Target, HK97 gp10 family phage protein from Eubacteriales: MSSEVNISFDFDSIIDEIESMGKDVNKIEKNTTLKASKIVAEKLKDNVTSSNINREDYVHMKDNVKISHLKEDEELNRIRSIHFGNLQYKAKWHEFGTSKQEPDYLLSKTIKETQNEVKQVIDNDIKKSLGL

Starting minibinder: SLKEMLAEVLSTHVYAIILKNNIKYLDIEFLKEAIKELDEGIKKIEEFLKVLAKNPKLKKLYEHIKKIYEFVKKVKKEVEKELKKLEKAAQ

Predicted starting complex, target first:
Amino acid sequence: MSSEVNISFDFDSIIDEIESMGKDVNKIEKNTTLKASKIVAEKLKDNVTSSNINREDYVHMKDNVKISHLKEDEELNRIRSIHFGNLQYKAKWHEFGTSKQEPDYLLSKTIKETQNEVKQVIDNDIKKSLGL
Amino acid sequence: SLKEMLAEVLSTHVYAIILKNNIKYLDIEFLKEAIKELDEGIKKIEEFLKVLAKNPKLKKLYEHIKKIYEFVKKVKKEVEKELKKLEKAAQ
């Protein structure tokens, strides 16, 4: 009986550690999504710089790249967006084109180019946060 | 280990969050790959839930992971809907 009690105590200690990690899950995910969003935002700034937009648009759009706060609604939709603030309509012109301008797919290009690095950052940051 | 299983679940959750917010910018090939990634993640979440269900002391963690599970399944349905929409438009 005493040896079974000792074994049970050892399992309880491990379980308490895992439950403590459960309390930190939202904080870990909030920080990881921010790191991933920064990678996308930096690439978006680079892609604005190298695009076919005129010099004036480039300066304004580049300086207005923003990362939203992580939000959670009643449906647990966790949202963090990267955008140009009040200049977002110009990003739509680049992505979809106009009658006078061919699309350069600014947003789609940025997302495709960052996906491997984003996946690596997510995996690595979460493992590090859990002590792995 | 439980830590490794938790890490895989959280990675899937963060991936699903980012995917949900960017569905409009993804092409057919990307959406197909995303469904494969989500399916793999869903299987790992289901495995973790079975392990957690065996121990009543892990009930709070089980409930949290269950919410993640439902969210990830909802995102997969949204990705499938967008894929079908794009495939129909391409015909």

All structures and binding effects described here were computed, and none was measured in a laboratory.

## Candidate 1

With Asn21→Phe/Asn22→Gln in helix 1, the binder was predicted to bind better. Phe21 kept the contact with target Ile79 and added Arg80, while Gln22 stayed against target Ile111 and formed a hydrogen bond to Gln115. Greater reach may have helped, although neither mutation was tested alone. This candidate became the incumbent.

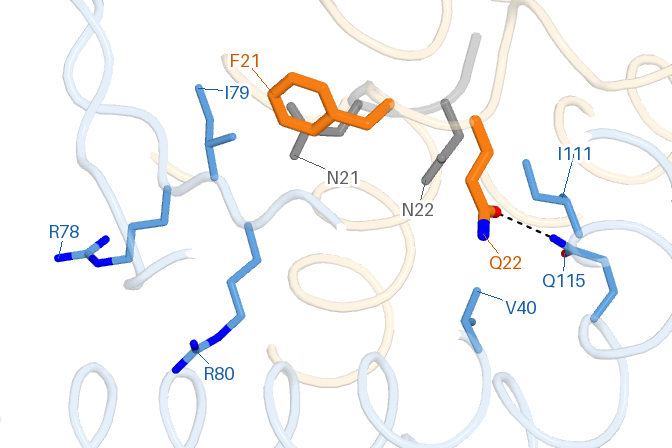
Asn21→Phe/Asn22→Gln, with old side chains gray, new ones orange, and target residues including Ile79, Arg80, Ile111 and Gln115 blue. Only one of the repeated predictions is pictured each time, with dashes for its possible hydrogen bonds; only those that persist from model to model count as bonds in the text.

## Candidate 2

Leu26→Met had essentially no predicted effect and was not retained. The loop leucine only grazed target Ile111 and methionine found no lasting contact, suggesting a peripheral position.

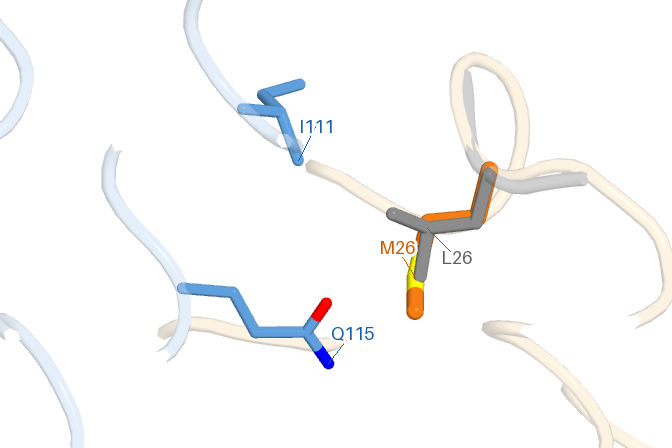
Leu26→Met with target Ile111 and Gln115.

## Candidate 3

For Phe30→Leu, the prediction was enhanced binding. In helix 2, phenylalanine had rested on target Lys112, whereas leucine met both Lys112 and Gln115. The smaller side chain may have fitted more easily against their aliphatic portions. The mutation joined the incumbent.

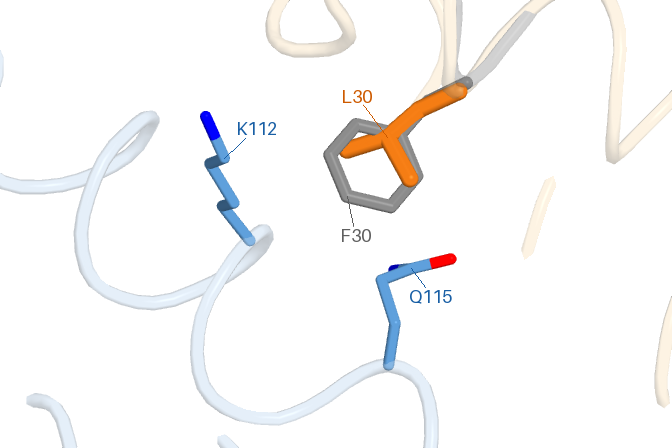
Phe30→Leu with target Lys112 and Gln115.

## Candidate 4

Lys3→Asn/Tyr25→Leu left the modelled hold looser than the incumbent's and was discarded. Asn3 lost the salt bridge to target Glu17 and most of the packing against Met21 and Leu132. At the other end of helix 1, Leu25 kept target Leu107 and Ile111 but lost Glu95 and Ser108. Either shortened side chain could have been responsible.

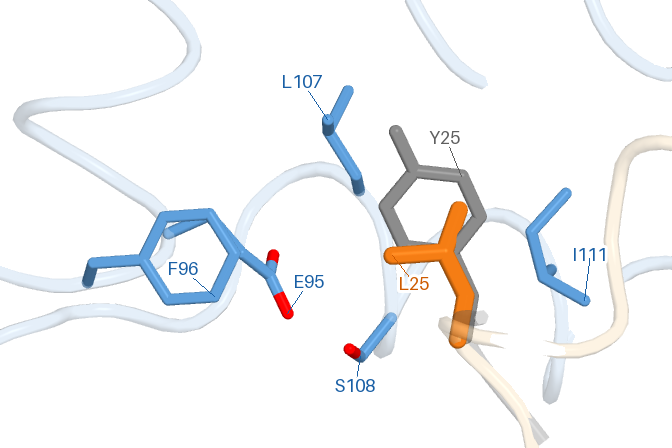
Tyr25→Leu with target Glu95, Leu107, Ser108 and Ile111.

## Candidate 5

With His13→Met/Leu30→Met/Leu61→His/Phe71→Val, the binder was predicted to bind far worse. Met13 still touched target Glu29 but lacked histidine's hydrogen bond, and Val71 in helix 3 scarcely reached target Asn77. Met30 kept leucine's partners, and His61 met target Ile18. Elsewhere, binder Lys57 lost its salt bridge to target Asp12. The lost polar interactions may have contributed, but no cause was isolated. The incumbent stood.

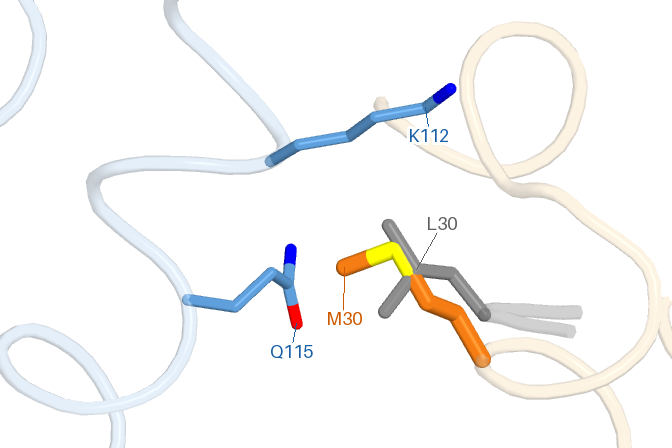
Leu30→Met with target Lys112 and Gln115.

## Candidate 6

Ile17→Gln was computed to be roughly neutral and was not kept. Isoleucine in helix 1 had lain against target Thr33, Arg78 and Ile79. Glutamine retained only Arg78 but hydrogen-bonded to its backbone, while binder Val14 lost target Thr32 and Thr33. The new bond may have offset the lost packing.

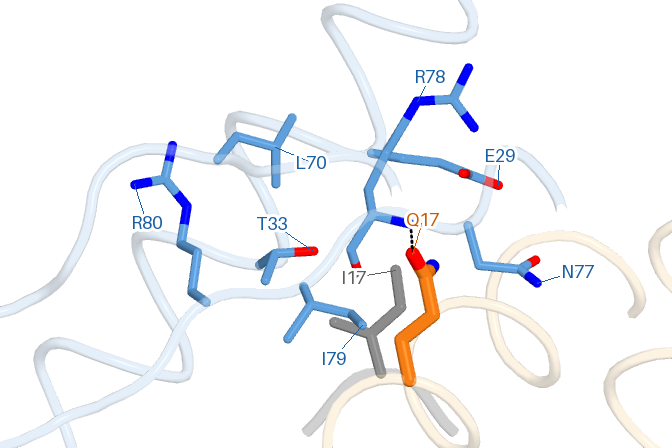
Ile17→Gln with target Thr33, Arg78 and Ile79.

## Candidate 7

For Leu6→Ala/Ile17→Tyr, the prediction was sharply reduced binding, and the pair was dropped. Leu6 in helix 1 had packed against target Met21 and Leu130, whereas alanine only brushed Met21. Tyr17 kept target Arg78 but exchanged Thr33 and Ile79 for Asn77. Binder Leu2, Lys3 and His13 also lost packing, suggesting a less well seated helix.

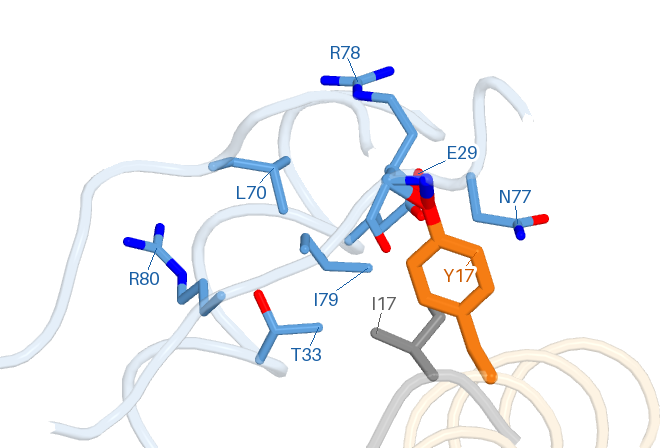
Ile17→Tyr with target Thr33, Asn77, Arg78 and Ile79.

## Candidate 8

Leu10→Arg/Ile68→Leu left the predicted hold far looser and was rejected. Leu10 in helix 1 had sat against target Val25 and Ile126, while Ile68 in helix 3 had only skimmed target Glu29. The mutant could not be placed reliably on the target, so its contacts were unknown. A charge entering a hydrophobic site was a plausible cause.

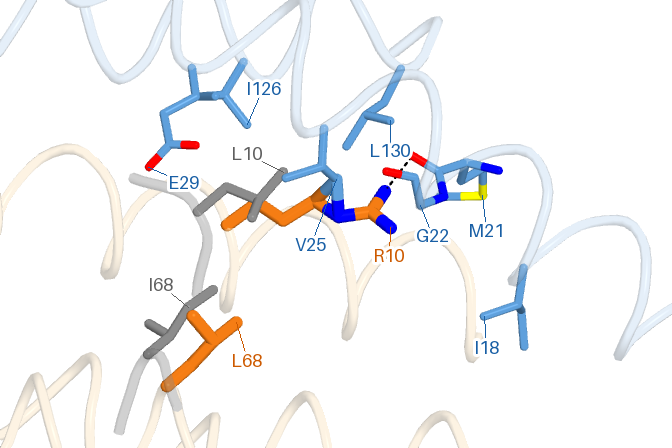
Leu10→Arg/Ile68→Leu with target Val25, Glu29 and Ile126.

## Candidate 9

With Val14→Ile/Ile17→Arg/Phe21→Asn/Gln22→Phe in helix 1, the binder was expected to bind far worse. Ile14 added target Ile126, and Arg17 traded its packing for a salt bridge to target Glu29. Asn21 exchanged packing on target Ser81 and Ile82 for a hydrogen bond to the Arg80 backbone. Phe22 gained target Ile82 but lost the bond to Gln115, and binder Asp27 lost its salt bridge to target Lys112. The gains apparently failed to cover the losses, and the incumbent remained.

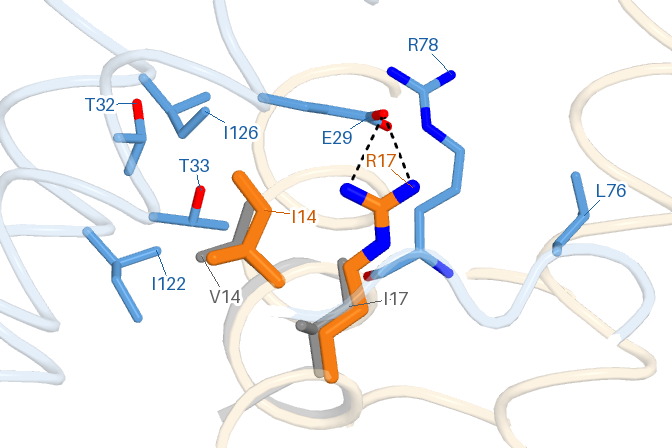
Val14→Ile/Ile17→Arg with target Glu29, Thr33, Arg78 and Ile126.

## Candidate 10

Phe21→Asn/Leu30→Gln/Lys57→Gln/Leu61→Phe had little net predicted effect and was not adopted. Asn21 hydrogen-bonded to target Ser81 and the Arg80 backbone, and Phe61 in helix 3 settled against target Ile18 and Gly22. These gains may have balanced the losses: Gln30 no longer met target Gln115, Gln57 gave up the salt bridge to target Asp12, and binder Lys3 and Gln22 lost their polar links to target Glu17 and Gln115.

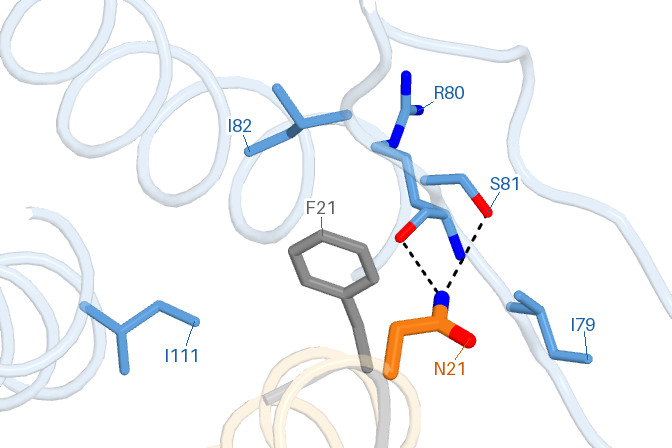
Phe21→Asn with target Arg80, Ser81 and Ile82.

## Candidate 11

For Leu2→Phe/Ser11→Tyr/Tyr25→Trp/Phe71→Trp, the prediction was essentially unchanged binding. Phe2 kept target Ile18, Tyr11 pressed against target Ile122 and Asp123, and Trp25 swapped target Ser108 for Phe96. Trp71 added target Leu76 and a hydrogen bond to Asn77. The contacts did not explain the absence of a gain, and the incumbent was kept.

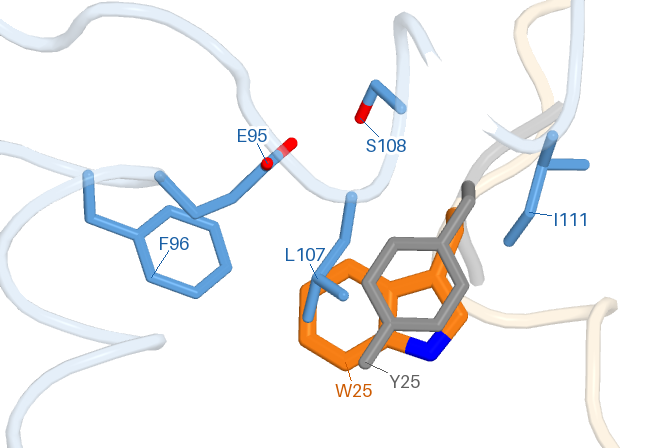
Tyr25→Trp with target Glu95, Phe96, Leu107 and Ser108.

## Candidate 12

Leu58→Met/His64→Gln left the modelled hold about as it was and was set aside. Met58, in a loop, made firmer contact with target Ile15, while Gln64 in helix 3 drew back from target Val25. The two effects may have cancelled.

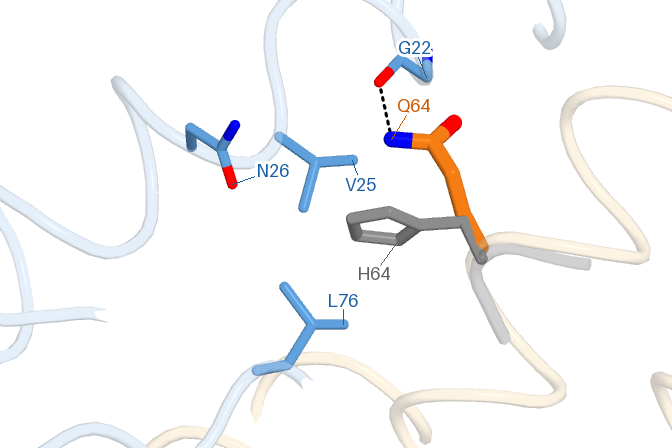
His64→Gln with target Gly22, Val25 and Leu76.

## Candidate 13

With Lys74→His, the binder was predicted to bind about the same, so lysine stayed. This helix 3 residue had touched target Asn77 only lightly and histidine had no stable partner, so there was probably little to lose.

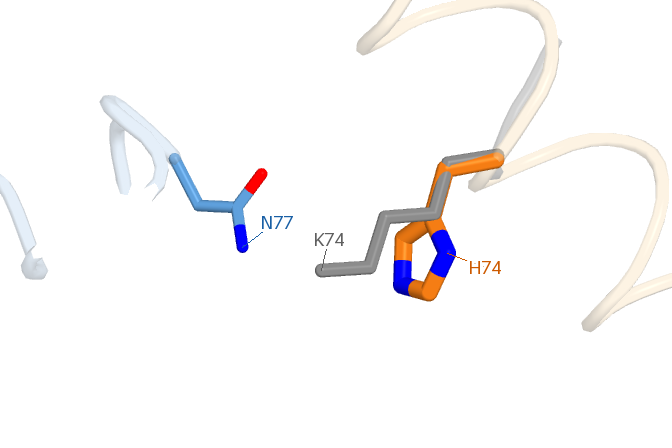
Lys74→His with target Asn77.

## Candidate 14

Tyr15→Trp/Leu26→Met/Asn55→Gln/Val79→Ala was computed to be favorable, and all four mutations entered the incumbent. Tyr15 in helix 1 had met only target Lys119, whereas the broader indole also covered Gln115, Val118 and Ile122. Loop residue Gln55 added target Ile15 to its contact with Phe11, and nearby binder Lys57 switched its salt bridge from target Asp12 to Asp16. Met26 remained marginal, and Ala79 had no lasting target contact. Wider hydrophobic coverage may have helped, but no single mutation could be credited.

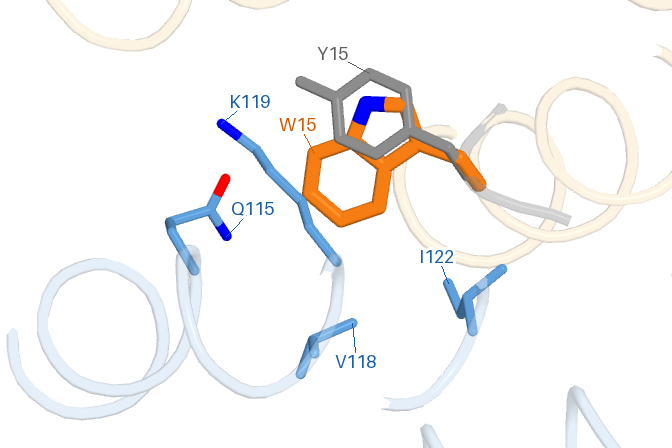
Tyr15→Trp with target Gln115, Val118, Lys119 and Ile122.

## Candidate 15

For Trp15→Ser/Gln55→Glu/His64→Lys/Lys74→Asn, the prediction was little change in binding, and the incumbent stood. Glu55 and Lys64 preserved the earlier packing, but Ser15 lost nearly all of tryptophan's contacts and Asn74 lost a salt bridge that lysine now made to target Glu75. The contacts did not account for this tolerance, which cautioned against treating Trp15 as essential.

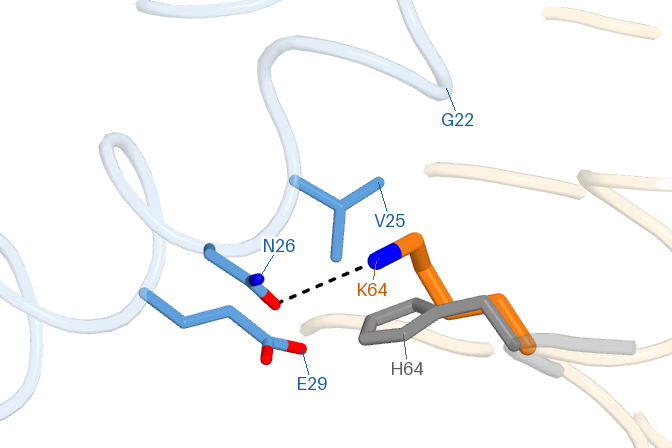
His64→Lys with target Gly22, Val25, Asn26 and Glu29.

## Candidate 16

Tyr25→Arg left the predicted hold much as it was and was not carried forward. Arginine still packed against target Ser108 and Ile111, but Glu95, Leu107 and a backbone hydrogen bond to Ser108 were lost. Its long aliphatic stem may have replaced enough of the ring's packing.

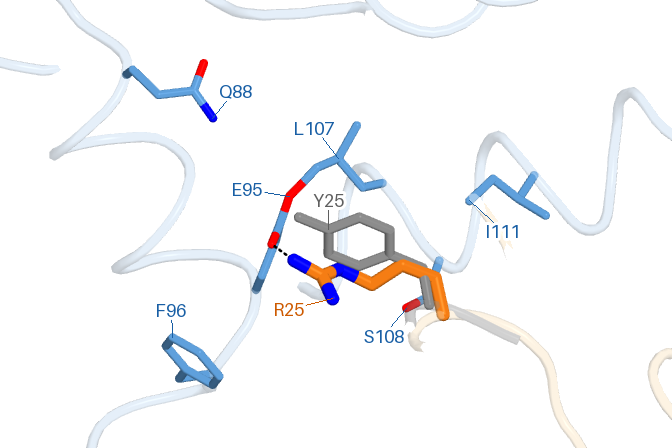
Tyr25→Arg with target Glu95, Leu107, Ser108 and Ile111.

## Final design and target preferences

Candidate 14 was the best design overall and was predicted to bind far better than the start. It carried Tyr15→Trp/Asn21→Phe/Asn22→Gln/Leu26→Met/Phe30→Leu/Asn55→Gln/Val79→Ala.

Final sequence: SLKEMLAEVLSTHVWAIILKFQIKYMDIELLKEAIKELDEGIKKIEEFLKVLAKQPKLKKLYEHIKKIYEFVKKVKKEAEKELKKLEKAAQ

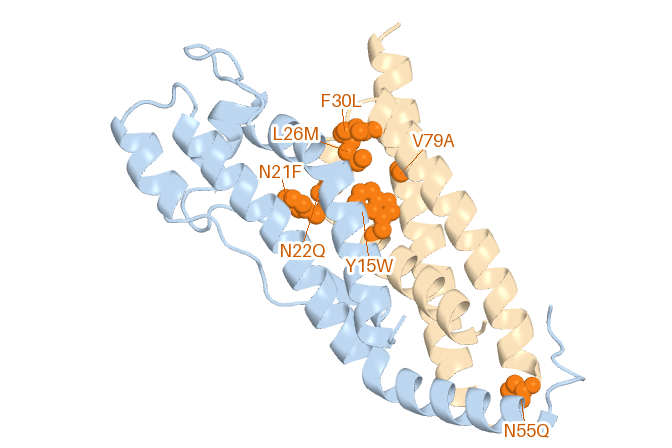
The final complex, with the target pale blue, the binder pale orange and side chains that differ from the start as orange spheres.

The predictions favored an interface carried by binder helix 1, with aliphatic residues at positions 6, 10, 14 and 17 facing target Met21, Val25, Thr33, Ile122, Ile126 and Leu130. They also favored binder Phe21 with Gln22, and leucine over phenylalanine at position 30, the only gain traced to a single mutation. Binder Trp15 and Gln55 belonged to an improving set but appeared replaceable, and position 25 accepted arginine or, in combination, tryptophan. Polar support came from binder Lys3, His13, Asp27 and Glu37, paired respectively with target Glu17, Glu29, Lys112 and Lys119.

The changes that the predictions disfavored all arose in combinations. They included a charge at binder position 10, truncation at 6, tyrosine or arginine at 17, loss of hydrogen bonding at 13, and joint shortening at 3 and 25. Added aromatic bulk did not reliably improve predicted binding.